A phenylalanine, flanked by aliphatic side chains and ringed by arginines, marks this site on the DUF541 domain-containing protein from Sedimenticola.

Target sequence: MDLPITYKQLYVLLLFLGSSWMAFADAPLLRPYILSSNVQGDMSKSSIEVKEALVRGGFELIGEYEPDAESHVLVVTNDYLKNIARTDLGAVFAVAQSVSLTRVSGKIQIAYTNPQYYQYAFQIKADLSVVNQQLKEVLGAQESFGARGISQEKLSTYKYSYGMESFEDFLQLGQYNNQSQALKHVEQNLSAYSERLGKVFKIDIPGIATTIFGVSIHQGQGSDRAISAAVDSAILKHTPRLPYSVVVRRGKVFALHPRFKLPLDFPDIKRTGDHSFTRIIRAPGAIEATLRLLTQKPE

Starting minibinder: DDDEDEDEEARFFFNFFSRMEEKMPDDDDDEDYESFLDWIVEEFGAKKFKKYLSGAKDFDGQYEKFLALLEEYLEKNQ

This is the structural model for those sequences.
Amino acid sequence: MDLPITYKQLYVLLLFLGSSWMAFADAPLLRPYILSSNVQGDMSKSSIEVKEALVRGGFELIGEYEPDAESHVLVVTNDYLKNIARTDLGAVFAVAQSVSLTRVSGKIQIAYTNPQYYQYAFQIKADLSVVNQQLKEVLGAQESFGARGISQEKLSTYKYSYGMESFEDFLQLGQYNNQSQALKHVEQNLSAYSERLGKVFKIDIPGIATTIFGVSIHQGQGSDRAISAAVDSAILKHTPRLPYSVVVRRGKVFALHPRFKLPLDFPDIKRTGDHSFTRIIRAPGAIEATLRLLTQKPE
Amino acid sequence: DDDEDEDEEARFFFNFFSRMEEKMPDDDDDEDYESFLDWIVEEFGAKKFKKYLSGAKDFDGQYEKFLALLEEYLEKNQ
Repeated sequence: MDLPITYKQLYVLLLFLGSSWMAFADAPLLRPYILSSNVQGDMSKSSIEVKEALVRGGFELIGEYEPDAESHVLVVTNDYLKNIARTDLGAVFAVAQSVSLTRVSGKIQIAYTNPQYYQYAFQIKADLSVVNQQLKEVLGAQESFGARGISQEKLSTYKYSYGMESFEDFLQLGQYNNQSQALKHVEQNLSAYSERLGKVFKIDIPGIATTIFGVSIHQGQGSDRAISAAVDSAILKHTPRLPYSVVVRRGKVFALHPRFKLPLDFPDIKRTGDHSFTRIIRAPGAIEATLRLLTQKPE
Repeated sequence: DDDEDEDEEARFFFNFFSRMEEKMPDDDDDEDYESFLDWIVEEFGAKKFKKYLSGAKDFDGQYEKFLALLEEYLEKNQ
């Protein structure tokens, strides 16, 4: 039993070699959206068929809206997503998944959010590839799109110079004495400012004092339509980026910062000229101003 | 790798210009301002522009340098 290397040392060496082989394998590059199909069709019929397929596949349809005349957004969740949202703040922002239909040149583009892309961007510890598989079984997956590709590591640990906003730098909108008061004020203001923004969905996370709203933004340079018109120039549209979300948690009202969220939705946006990011530099302030209406004092 | 650097530069410029817009008076956009922003991106690049800004003590100082650069750009392009 007097080997030059103990079985423990050999075992550790074999684990290290295995880790080295996995480290040599390229991690997949992630893109924010997945294309289900892009075929000629009728928007009304296609929307009905997609809703029915999602429900048959075990999803719950929780909201829908039309950001513009060529786009339809369906928002879904399920028990798996709600369950992981109970243990992880990042998962609250992903509890809703968007499925969009966009009419482009006589075709209907059916696409959905890539759960794994947002898993890493929102620092979610749970594995959302289960949701990727669930959506793929219902809608199919022809390709991912919306970017050249971003590594898992870059999405999870991305940092900026000059004090740029990261995932944790939430837009703080308001604070109330408790969850019930916060929800009451947010609901009242969603109604009072219905020309500026609307409630697309609401999810109460089971068992904890957390609610997430999907909010449509109707006016100004932060509106859903204005941003898409300005920068969504790709062949495959980034419609599944919608709607914007607002979280109400233990009396606090907050959202992802728009200077974090918009580049995440358009990671390969052009640097200069038409449809470049310089054409939406006013959108973050406009989104913030609009979302602050949700916590504005009643008149 | 080069694509990743360009993406980081684009996000830097988006963040910086967006923060500048929050300090600037609300005025209607014009083509000269959009051209100025494009000029910064094309002529400086992020590394050079960060160096230009680094002489400032805080964000207010960076804003003043940004406005000075805008004035210089507008004078050259009359």

Every structure and binding outcome here comes from computational prediction, not measurement. Each trial edits the best binder so far, called the parent.

## Trial 1: Arg11Met + Glu22Trp + Lys50Trp

Binder Arg11 touches target Tyr158, Tyr160 and Pro263, Glu22 pairs with target Arg259, and Lys50 meets target Tyr162. Hypothetically, would these edits make binding worse or better?

Neither, the prediction says, so the parent stays. Met11 touches target Tyr160, Pro263 and Pro267, while neither tryptophan finds a lasting partner.

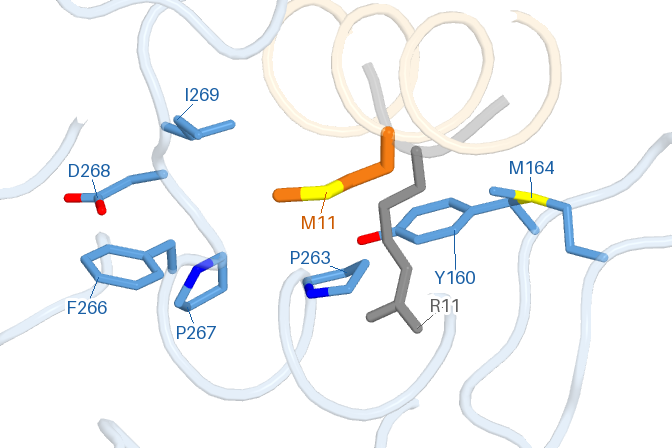
Arg11Met, with the old side chain gray, the new orange, and target residues including Tyr160 and Pro263 blue. These views use one predicted model apiece and draw its polar contacts as dashes; the discussion ignores those that don't recur across predictions.

## Trial 2: Glu34Ile

Glu34, on binder helix 2, forms a salt bridge with target Arg279. In your opinion, does isoleucine push affinity up or down?

Predicted affinity goes far up, and the edit is kept. Ile34 only grazes target Thr278, Arg279 and Arg282, so the contacts do not explain the gain.

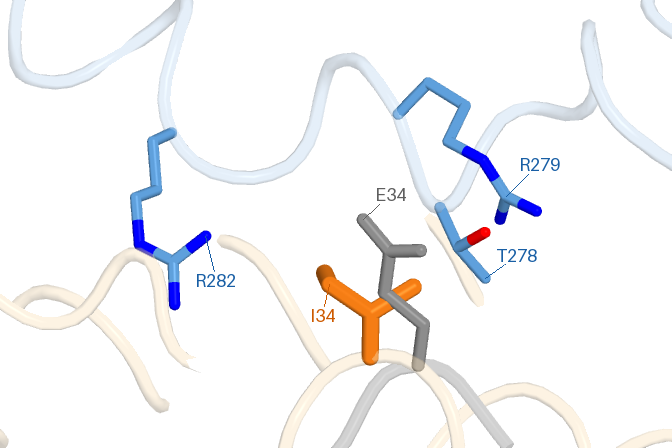
Glu34Ile with target Thr278, Arg279 and Arg282.

## Trial 3: Ala10Phe + Asn15Asp + Gln62His

On binder helix 1, Ala10 touches target Phe277 and Asn15 hydrogen-bonds to target Glu165; Gln62, on helix 4, has no regular partner. Verdict on these edits?

Predicted beneficial, and all carry forward. Phe10 reaches target Pro263, Ile269, Arg271 and Phe277, Asp15 pairs with target Arg259, and His62 hydrogen-bonds to target Tyr162. Extra buried surface may help, but this trial isolates no edit.

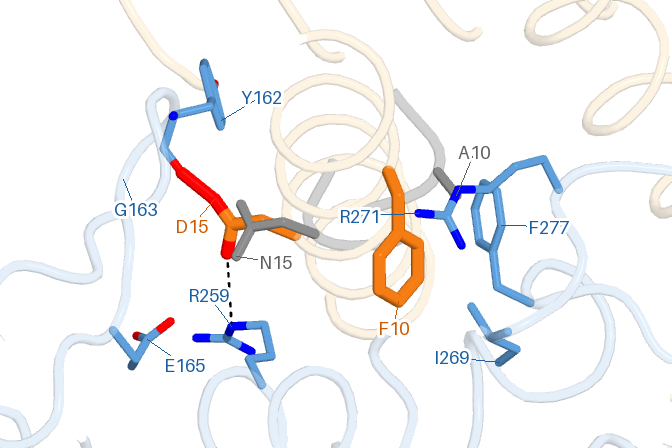
Ala10Phe + Asn15Asp with target Glu165, Arg259, Ile269 and Phe277.

## Trial 4: Ile34Thr + Lys50Glu

In the parent, Ile34 rests against target Arg279, while Lys50, on helix 3, has no consistent contact. How would you characterise the impact on the bound state?

It is greatly destabilised in the prediction, and the parent stays. The binder cannot be placed reliably, leaving the cause unclear.

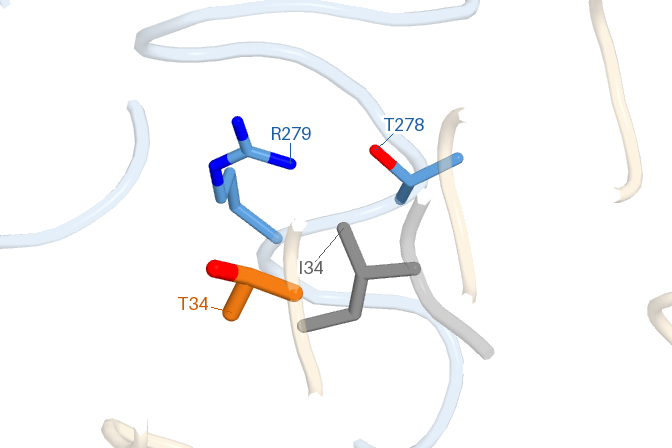
Ile34Thr with target Thr278 and Arg279.

## Trial 5: Arg19Ile + Glu21Ser

Binder Arg19 pairs with target Glu165 but lies near the target's positive Arg259; binder Glu21 pairs with target Arg282. Do these helix 1 edits weaken or strengthen binding?

They strengthen predicted binding and join the parent. Ile19 lies against target Arg259, and Ser21 just brushes target Ile281 and Arg282. Relief of charge repulsion may contribute, though neither edit is tested alone.

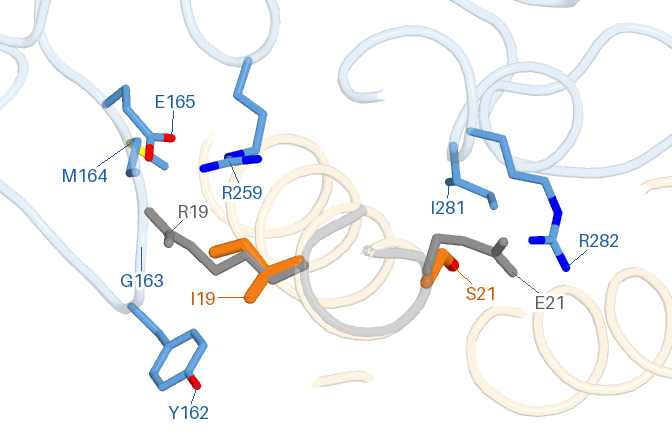
Arg19Ile + Glu21Ser with target Glu165, Arg259, Ile281 and Arg282.

## Trial 6: Glu4Asp

Glu4, early in binder helix 1, scarcely reaches target Lys154. Would a shorter acid make binding worse or better?

Neither, as computed, and the parent stays. Asp4 forms a salt bridge with that lysine, perhaps too exposed to water to add much.

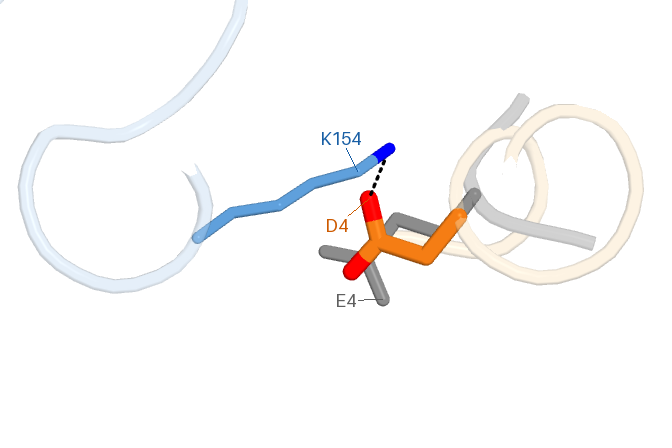
Glu4Asp with target Lys154.

## Trial 7: Leu37Phe

Leu37, on binder helix 2, sits against target Thr278 and Ile281. Do you think phenylalanine pushes affinity up or down?

Down, in the prediction, so the edit is dropped. Phe37 keeps the same partners, while binder Glu22 loses target Gly285. The rigid ring probably fits less comfortably.

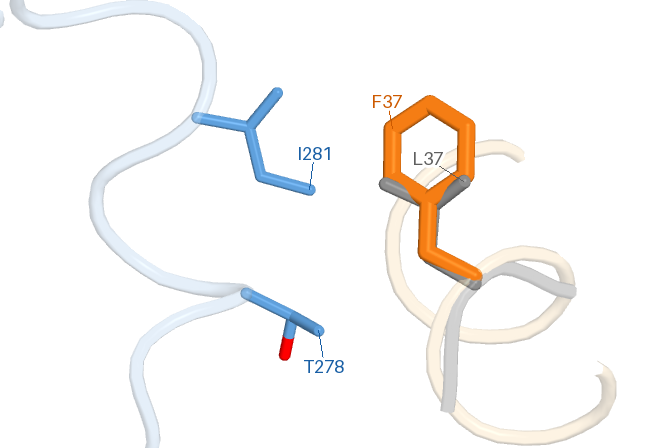
Leu37Phe with target Thr278 and Ile281.

## Trial 8: Phe14Ile

Binder Phe14 nestles among target Arg259, Leu262, Pro263, Phe277, Ile280, Ile281 and Pro284. Your verdict on isoleucine?

Strongly detrimental to modelled binding, and discarded. The binder shifts, Ile14 touches only target Met164, Phe277 and Ile281, and binder Phe10 loses target Pro263 and Ile269. A smaller, branched side chain apparently cannot fill this hydrophobic pocket.

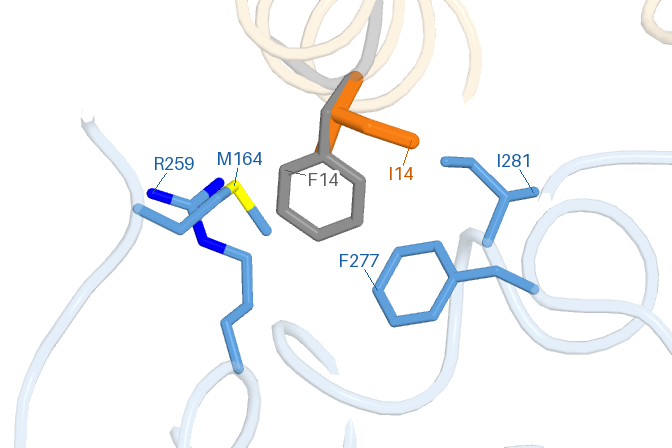
Phe14Ile with target Met164, Phe277 and Ile281, the old binder overlaid on the new pose.

## Trial 9: Asp3Glu + Tyr52Phe

Binder Asp3 forms a salt bridge with target Arg148; Tyr52, on binder helix 3, has no persistent target partner. What is the impact on the bound state?

The computed complex is greatly destabilised, so the parent stays. Neither new residue holds onto the target. The lost bridge may matter, or the missing hydroxyl may unsettle the binder's fold.

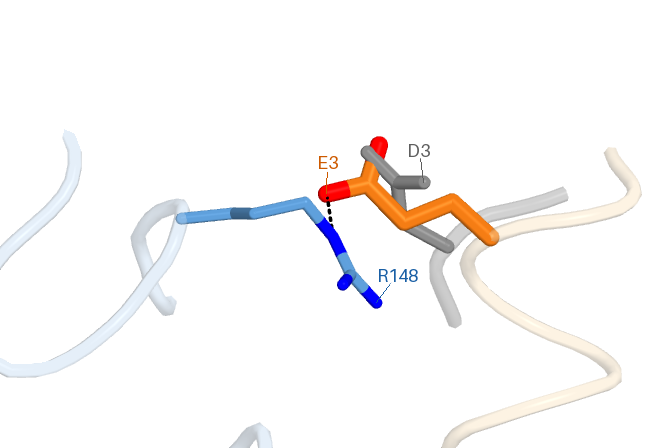
Asp3Glu with target Arg148.

## Trial 10: Asp15Val + Phe17Tyr + Asp27Tyr

Binder Asp15 now touches target Gly163, Phe17 meets target Phe277 and Ile281, and Asp27, in a binder loop, skims target Arg282. Do these edits weaken or strengthen binding?

They weaken predicted binding sharply and are dropped. No dependable arrangement emerges. Burying a hydroxyl at position 17 could be costly, but the other edits may be responsible.

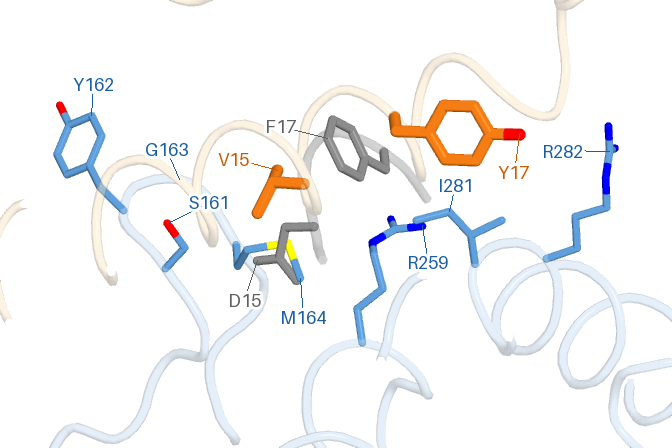
Asp15Val + Phe17Tyr with target Gly163, Arg259 and Ile281.

## Trial 11: Phe10His

Binder Phe10 contacts target Pro263, Ile269, Arg271 and Phe277. Hypothetically, would histidine make binding worse or better?

Far worse, by prediction, so Phe10 stays. His10 retains target Arg271 and Phe277 but loses Pro263 and Ile269. Its smaller, polar ring seems poorly matched to these nonpolar residues.

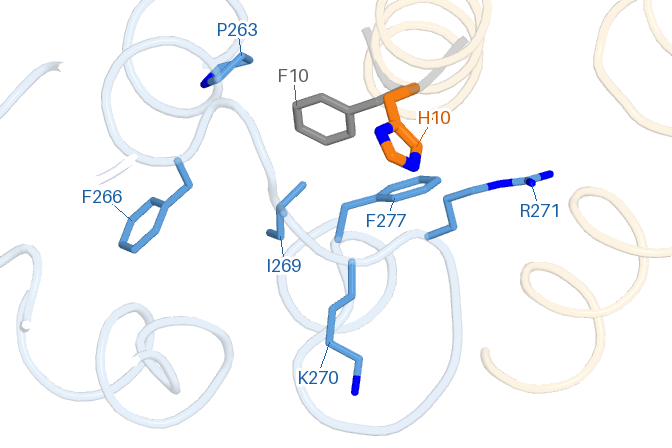
Phe10His with target Pro263, Ile269, Arg271 and Phe277.

## Trial 12: Glu4Asp + Glu22Lys + Asp28Val

Binder Glu4 grazes target Lys154, Glu22 pairs with target Arg259 near target Glu288, and the binder's loop residue Asp28 has no settled partner. In your view, does affinity go up or down?

Neither direction, it seems from the prediction, and the parent stays. Asp4 pairs with target Lys154 and Lys22 with target Glu288, so position 22 may simply trade comparable salt bridges.

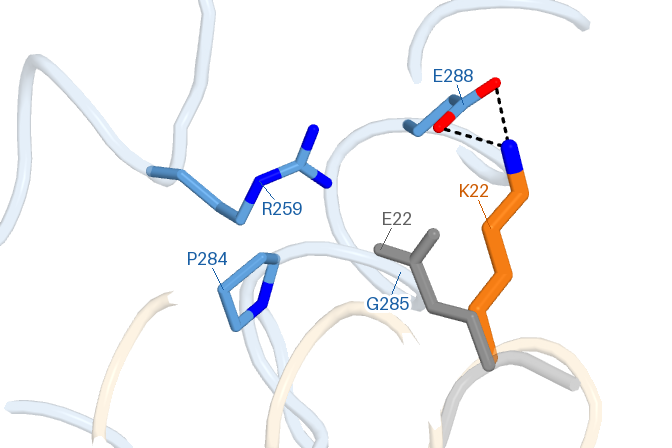
Glu22Lys with target Arg259 and Glu288.

## Trial 13: Glu8Trp

Glu8, on the parent's helix 1, makes no sustained target contact. Verdict on tryptophan?

Predicted to be highly detrimental, and not kept. Trp8 hardly reaches target Ser161, and binder Asp7 loses its salt bridge to target Arg271. The bulk may disturb neighbouring interactions, though the contacts explain little of so large a drop.

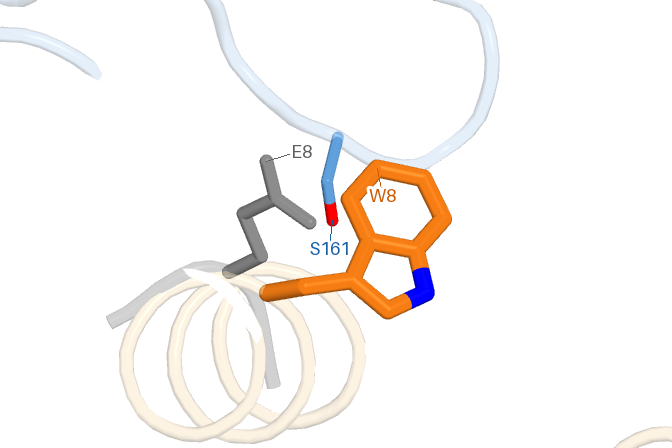
Glu8Trp with target Ser161.

## Trial 14: Phe10Ala

The binder's Phe10 ring spans target Pro263, Ile269, Arg271 and Phe277. How would you characterise alanine's impact on the bound state?

The modelled complex is greatly destabilised, and the parent stays. Ala10 reaches only target Phe277, and binder Asp7 loses its bridges to target Lys154 and Arg271. This reversal isolates one edit from trial 3, suggesting that the ring contributes to that gain.

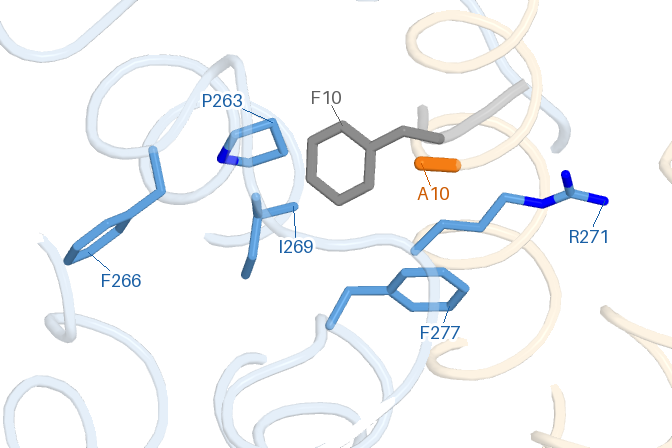
Phe10Ala with target Pro263, Ile269, Arg271 and Phe277.

## Trial 15: Val41Leu

Val41, on binder helix 2, leans on target Phe277. Does leucine weaken or strengthen binding?

It weakens computed binding, so valine stays. Leu41 touches the same ring; crowding is possible, but the contacts show no cause.

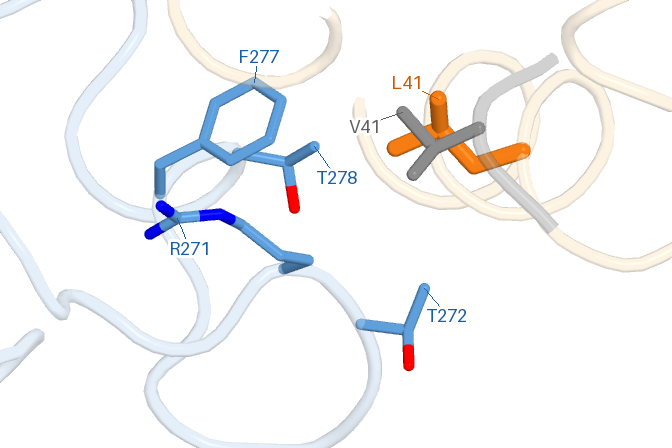
Val41Leu with target Thr272, Phe277 and Thr278.

## Trial 16: Asp28Ser + His62Tyr

Binder Asp28 lacks a regular partner, while His62 rests against target Tyr162. Would these edits make binding worse or better?

Neither, as predicted, and the parent stays. Ser28 hydrogen-bonds to target Arg282, and Tyr62 keeps the contact with target Tyr162. A loop's hydrogen bond may merely replace one with water.

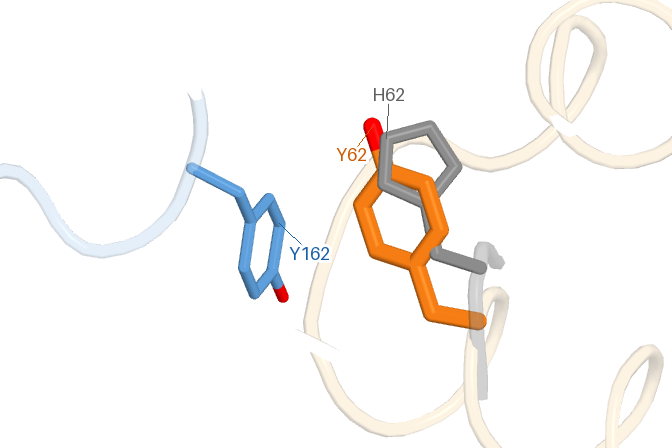
His62Tyr with target Tyr162.

## What the predictions favor

The best design carries Ala10Phe + Asn15Asp + Arg19Ile + Glu21Ser + Glu34Ile + Gln62His. It is predicted to bind far better than the start, with a confidently modelled interface.

Final sequence: DDDEDEDEEFRFFFDFFSIMSEKMPDDDDDEDYISFLDWIVEEFGAKKFKKYLSGAKDFDGHYEKFLALLEEYLEKNQ

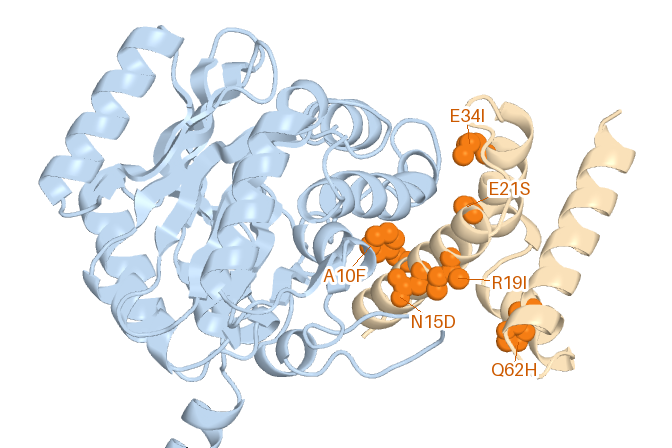
The final complex, with the target pale blue, the binder pale orange and changed side chains as orange spheres.

The predictions favor an aromatic face on binder helix 1, set against the hydrophobic patch around target Pro263, Phe277 and Ile281. Binder Phe10 and Phe14 carry the interface, with Phe13 and Phe17 alongside. On helix 2, they favor aliphatic side chains of particular sizes: Ile34, Leu37 and Val41.

At the rim, binder Asp3 and Glu6 pair with target Arg148, and binder Asp7 with target Lys154 and Arg271, although extra salt bridges do not reliably help. Binder Ile19 and Ser21 are favored as a pair, while positions 4, 22 and 62 appear tolerant. The changes to avoid are smaller side chains at binder positions 10 and 14, and extra bulk at 8, 37 and 41.